Designing a minibinder against a Bacteroidota N-acetyltransferase

The target is an N-acetyltransferase from a Bacteroidota bacterium, possibly a single domain of the full protein.

Target sequence: MKRQTLNLSRLADQSNTFKLPKGWKIIQPKSSEEWELYYGLRYEILRKPWNQDKKTTKDEWENKSVHFLLLNEANEAVATGRLQLNTPTLGQIRSMAVHHDHQGKGIGSFMINTLEKEALQRGMKTLELDAREPALPFYLKNNYSVVADSYLLFGIIKHFKMKKDF

The binder is a 68-residue miniprotein.

Starting sequence: MFKDFVDFDIESEEELKRFRKAYQKNLERSKERGALSKELEEKLIREKYEIIKAFDENGKYKYKILFN

Predicted complex (target, then binder):
């Protein structure tokens, strides 16, 4: 990032500092290959560690959602995120995944900002999500707050409902 | 999933102040709702204070939030 010559850009865009490396792209999946990368990463990060069948990777809201896939320069999956269109004014962030080799680099925040921009373009007033305990600090920093206990995944993994109003 | 929420590239002290302010504000909001057990609240307070400052080879600030 160019430091001194970017002060004007920084004044205009102070909400997100992560910039995609050259050759990386954020897309909505369209081709079979892009969908395979998308759901493959979702499974590897969110289901496989819990010995869940690949079939549990999708749910009935897939067709009522906007999906984002981050690809590197070699067209390998880096991250996923889903904006579920619950109502015209209420969206839900789901299925956030970052590839193990790319974690800890601000990509999760980039994906959240991508989903939030899409929600704002659609006129949404509120975003909500269900977070596992280890993710609470991440969402708290991103202007989400806890509103209630949510549910126990597999009877043991506690989730917390969080929201952000625009 | 879990590890992508622990580390940031925070490039300035101004960005760090913004993140700390947002974290504290939203933790307090969560507390006011009664949405956190006392044990979880204390854990989240402790984890806020484990930010490690570092500089890269180019002299930029990089901050990490350590998360066990």

The site centers on the target's helix from E133 to K141, the following stretch from N143 to V147, and a patch around V98 and G104. All structures and binding outcomes here are computed, not measured. Each variant is compared with its parent, the best design so far.

1. What do F2E, R18E and R29K do together? Binder F2 lies against target R132 and P134, R29 rests on target S145, and R18 has no steady partner. Predicted affinity is lower, and the variant finds no reliable binding position. Losing the aromatic ring could matter, as could reversing a charge, but the replacements cannot be separated.

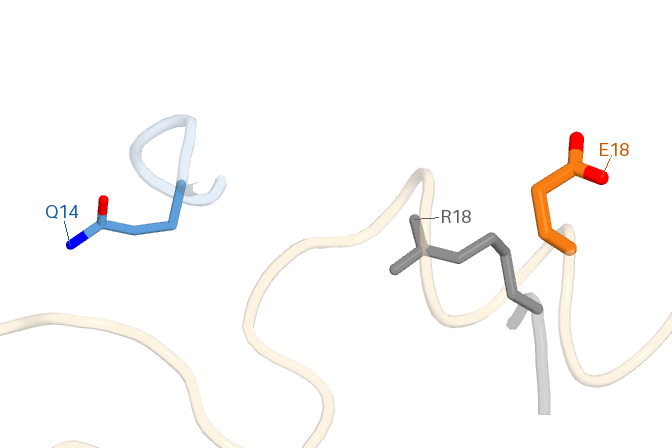
R18E is shown with target Q14, with the old side chain in gray, the new one in orange and target residues in blue. Dashes in these pictures mark polar contacts in a single prediction; a bond that most other predictions lack is treated as absent in the text.

2. How does L44Q fare? This leucine in the binder's second helix sits against target L136, P137 and L140. The calculation strongly disfavors the variant and cannot place it with confidence. A polar amide probably suits this nonpolar patch poorly, since it would shed water without gaining hydrogen bonds in return.

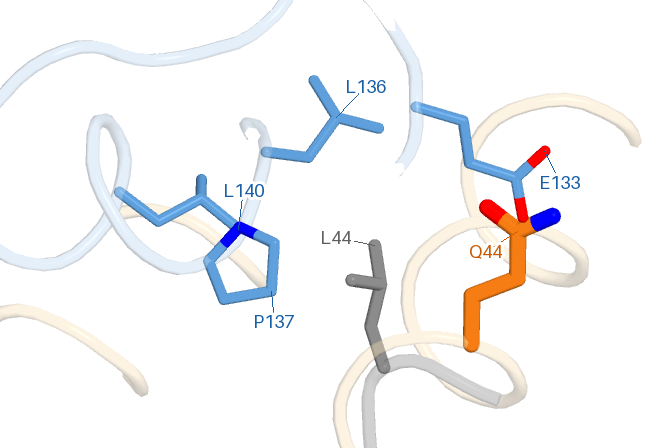
L44Q is overlaid on the parent's pose near target E133, L136, P137 and L140.

3. What follows from Y23P? Binder Y23, in the first helix, covers target P137 and L140. Predicted affinity is much lower, with no dependable arrangement of the complex. Proline removes the broad ring and lacks the backbone NH that a helix uses for hydrogen bonding, so both packing and helix shape may suffer.

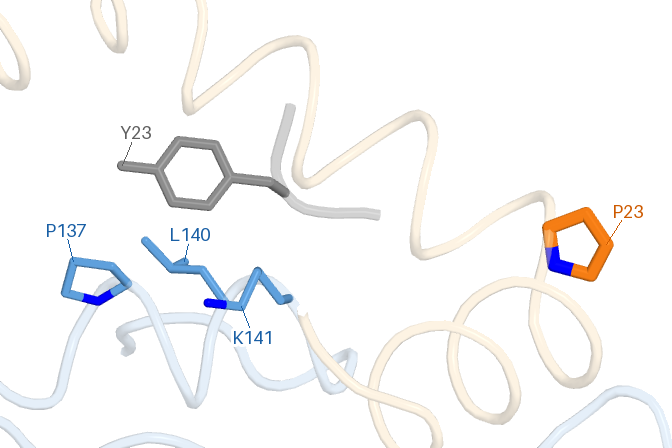
Y23P is overlaid on the parent's pose near target P137, L140 and K141.

4. What about R18Q, at a first-helix position with no lasting target contact? The variant is disfavored by the calculation, and its placement is uncertain. The contacts do not explain this. Both variants lacking R18 do worse, so the arginine may help indirectly, through the binder's fold or overall charge.

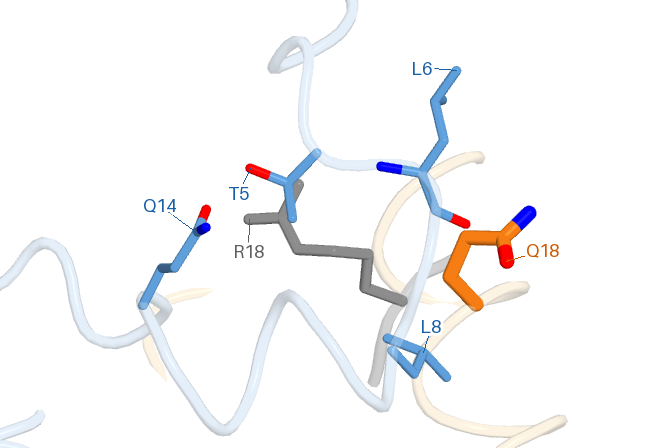
R18Q is shown with target T5, L6, L8 and Q14.

5. How do N26Y, R33D and I65K combine? Binder N26 hydrogen-bonds to target N143 and the L140 backbone. R33 bonds to target S145 and the V146 backbone, while I65 has no regular partner. Predicted affinity is far lower, and no clear binding mode emerges. Tyrosine may be too bulky for the asparagine's place, and aspartate cannot donate arginine's hydrogen bonds, though neither is tested alone.

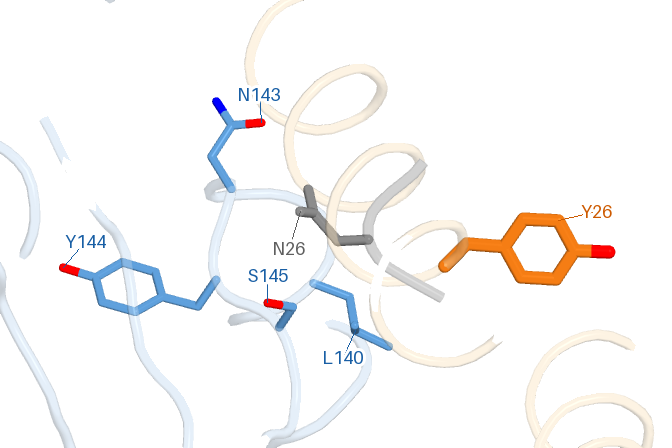
N26Y is overlaid on the parent's pose near target L140, N143, Y144 and S145.

6. What is the effect of F67L, where the phenylalanine of the binder's third helix meets target P137? The calculation strongly favors this variant, which becomes the parent. L67 only grazes target W50, but the binder shifts: V6 reaches target F138, K25 hydrogen-bonds to target N143, and K62 bonds to the target's G104 backbone. The smaller side chain probably helps by letting the rest of the binder sit better.

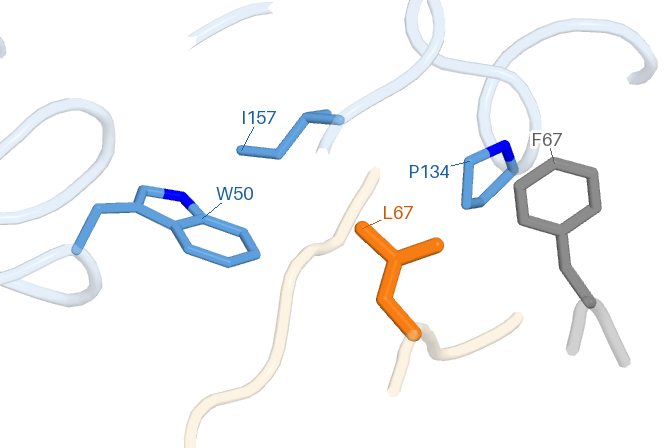
F67L is shown with target W50, P134 and I157, the earlier binder overlaid on the variant's pose.

7. What happens with K17E, R29K and K64A? Neither binder lysine holds a steady target contact, and R29 now just brushes target S145. Predicted affinity is much lower. K29 rests on S145, A64 skims target K141, and E17 remains unpartnered. The binder moves, taking F8 off target F138 and K141 and breaking K25's bond to target N143. Those indirect losses may account for the drop.

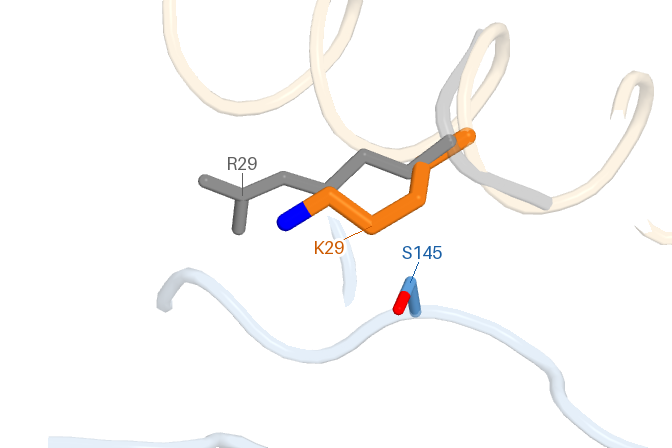
R29K is shown beside target S145.

8. And what does R29K do alone, given the arginine's faint contact with target S145? Predicted affinity is essentially unchanged, so the parent stays. K29 settles against S145, while binder K62 loses its bond to target G104. This suggests that the previous drop involves K17E, K64A or the combination.

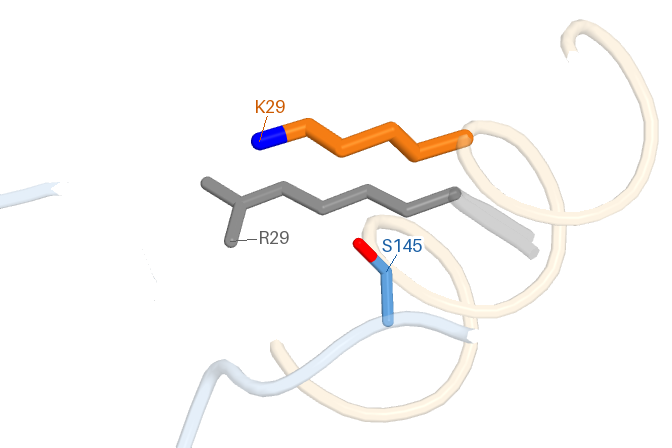
R29K is drawn with target S145.

9. What comes of K21E, a charge reversal at a first-helix lysine with no consistent target partner? The calculation rates it about level with the parent, which is kept. E21 also makes no steady contact, probably leaving its charge exposed to solvent.

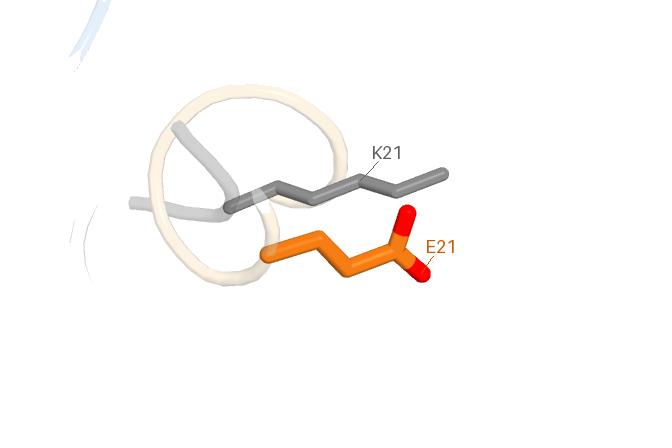
K21E is shown, with no target residue close enough to draw.

10. How does K21E fare alongside F5P and E47M? Binder F5, in the opening loop, touches target V98 and Q103, E47 touches target P137, and K21 has no partner. Predicted affinity is higher, and all three replacements pass into the new parent. P5 nestles against target M96 and V98, M47 stays on P137, and E21 remains free. As the binder shifts, F2 gains a backbone hydrogen bond to target R132 and D4 meets target A135, while the K25 and K62 bonds and L40's contact with target L136 disappear. Proline may stiffen the loop, and methionine may suit nonpolar P137 better than glutamate does. K21E is neutral alone, but the other two cannot be told apart.

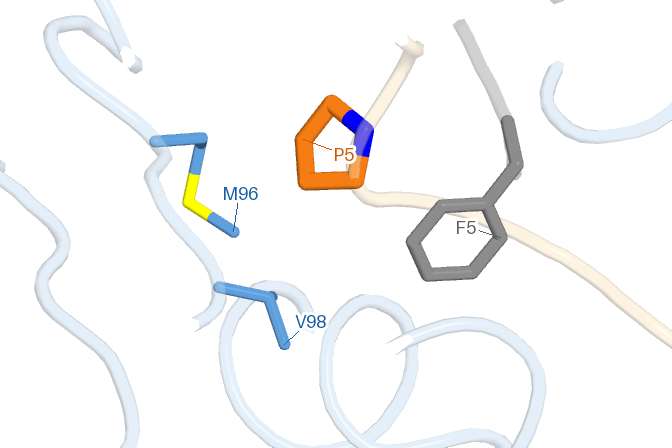
F5P is shown with target M96 and V98, the earlier binder overlaid on the variant's pose.

11. What does N26T do? The binder's asparagine still bonds to target N143 and the L140 backbone, and lies against target Y144. The variant is heavily disfavored by the calculation, with no trustworthy placement. Threonine is polar but shorter and branched, and probably cannot reproduce the amide's hydrogen bonds. This also fits the result with N26Y.

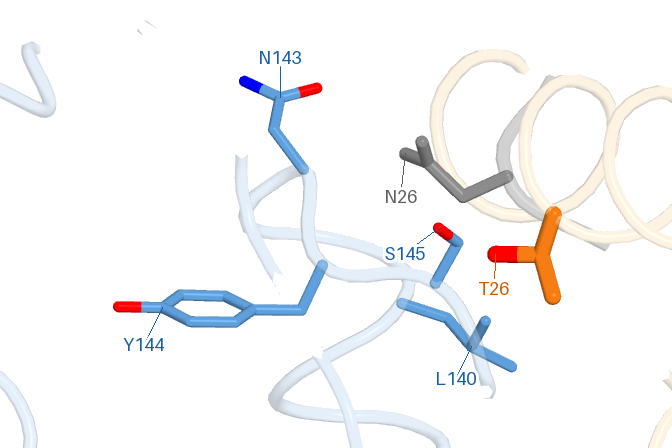
N26T is overlaid on the parent's pose near target L140, N143, Y144 and S145.

12. How does R29K behave in this parent, where the arginine again lightly touches target S145? Predicted affinity stays about the same, and the replacement is not kept. K29 lies against S145 as before, so either long, positive side chain seems to serve.

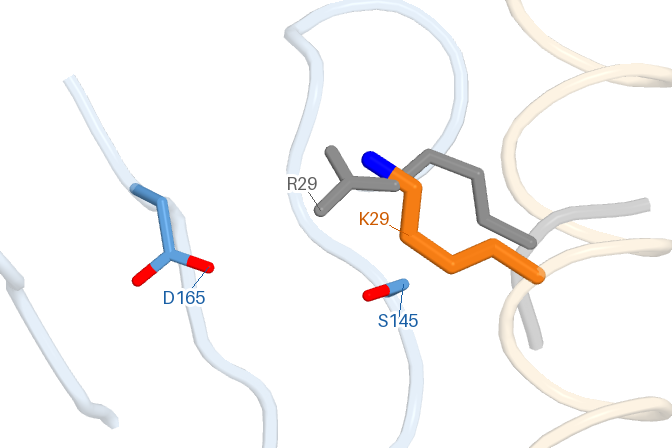
R29K is shown with target S145 and D165.

13. What results from F8T, L27S and Y63V? Binder F8 lies against target P137, F138 and K141, L27 brushes target L140, and Y63 hydrogen-bonds to the target's P134 backbone. Predicted affinity is far lower, and the complex has no well-defined arrangement. Every replacement is smaller, and valine lacks tyrosine's hydroxyl. Lost packing and hydrogen bonding are plausible causes, with their shares unknown.

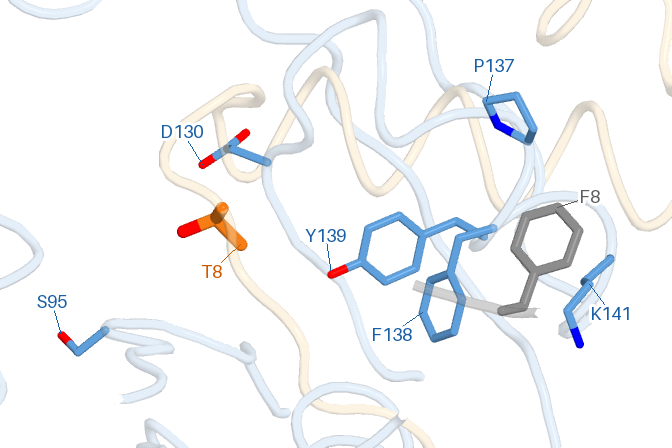
F8T is overlaid on the parent's pose near target S95, D130, P137, F138, Y139 and K141.

14. How do F2G, K3R and K43E fare? Binder F2 now contacts target W50, R132 and I157, K3 grazes target Q103 and R132, and K43 forms a salt bridge with target E133. The calculation disfavors this variant. G2 keeps only faint contact, R3 sits against positive R132, and E43 faces negative E133. Binder D4 gains a bond to the R132 backbone and I65 reaches target P134 and A135, but the lost ring and the like-charge pairings probably outweigh these gains.

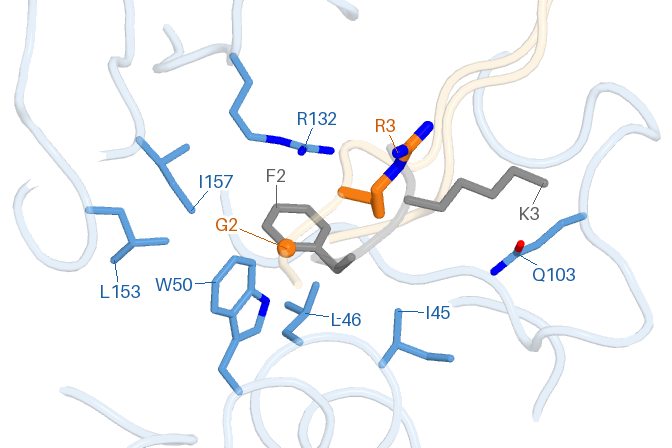
F2G and K3R are shown with target residues including W50, Q103, R132 and I157.

15. What about F2K, D4L and R33A? Binder F2 rests on target W50, R132 and I157, D4 forms a salt bridge with R132, and R33 bonds to target S145 and V146. Predicted affinity is lower. K2 barely reaches target P49 and H100, while L4 and A33 merely skim R132 and V146. The binder shifts, gaining contacts with target L136 and F138 but losing P5's with target M96 and V6's with target Y139. Any of the lost interactions could contribute.

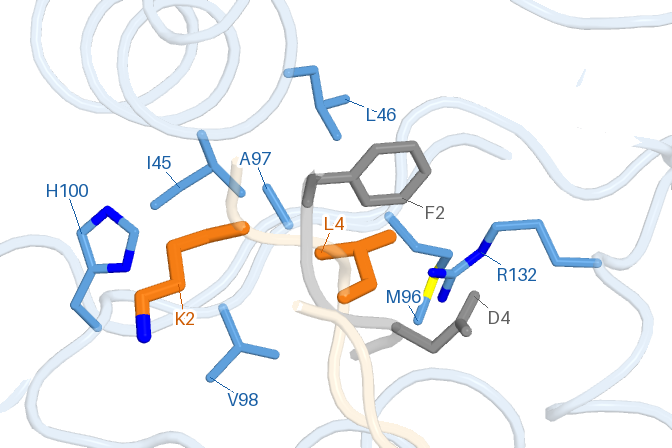
D4L and F2K are shown with target residues including M96, V98, H100 and R132.

16. What do V6I, R29I and R33H do? Binder V6 touches target F138 and Y139, R29 grazes target S145, and R33 bonds to S145 and the V146 backbone. The variant is disfavored by the calculation. I6 keeps the valine's partners and I29 rests on S145, but H33 retains only contact with target V147. Binder L40, Y63 and I65 gain packing, while F2 loses its bond to target R132 and D4 leaves target A135. Histidine may be too short to make arginine's bonds, although R33 is never replaced alone.

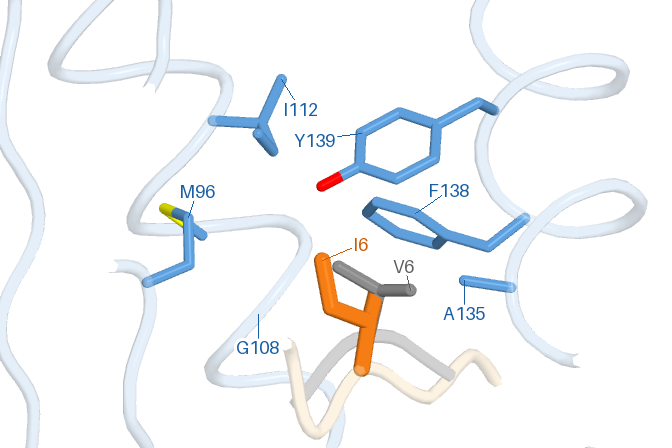
V6I is shown with target M96, G108, I112, A135, F138 and Y139.

The best design overall is variant 10, carrying F5P, K21E, E47M and F67L. Its predicted affinity is much higher than the starting design's, and its interface is modelled with confidence.

Final sequence: MFKDPVDFDIESEEELKRFREAYQKNLERSKERGALSKELEEKLIRMKYEIIKAFDENGKYKYKILLN

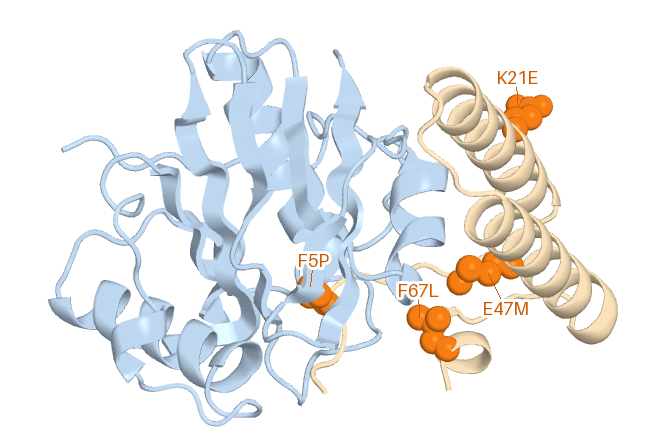
The final complex shows the target in pale blue, the binder in pale orange and the side chains that differ from the start as orange spheres.

The predictions favor nonpolar cover for target L136, P137 and L140, supplied by binder L44 and Y23, and an asparagine at binder position 26 to bond with target N143 and the L140 backbone. They favor leucine over phenylalanine at 67. Single replacements support each of these choices.

Combined replacements suggest, less firmly, aromatic rings at binder positions 2, 8 and 63, proline at 5 and methionine at 47. They also point to arginine at 33 for target S145 and V146, and to complementary charges, with binder D4 facing target R132 and binder K43 facing target E133.

Binder position 21 tolerates either charge, and 29 accepts arginine or lysine. The calculations argue against glutamine at 44, proline at 23, threonine at 26 and probably like charges beside target R132 or E133. They also discourage replacing binder R18, even though it makes no steady contact with the target.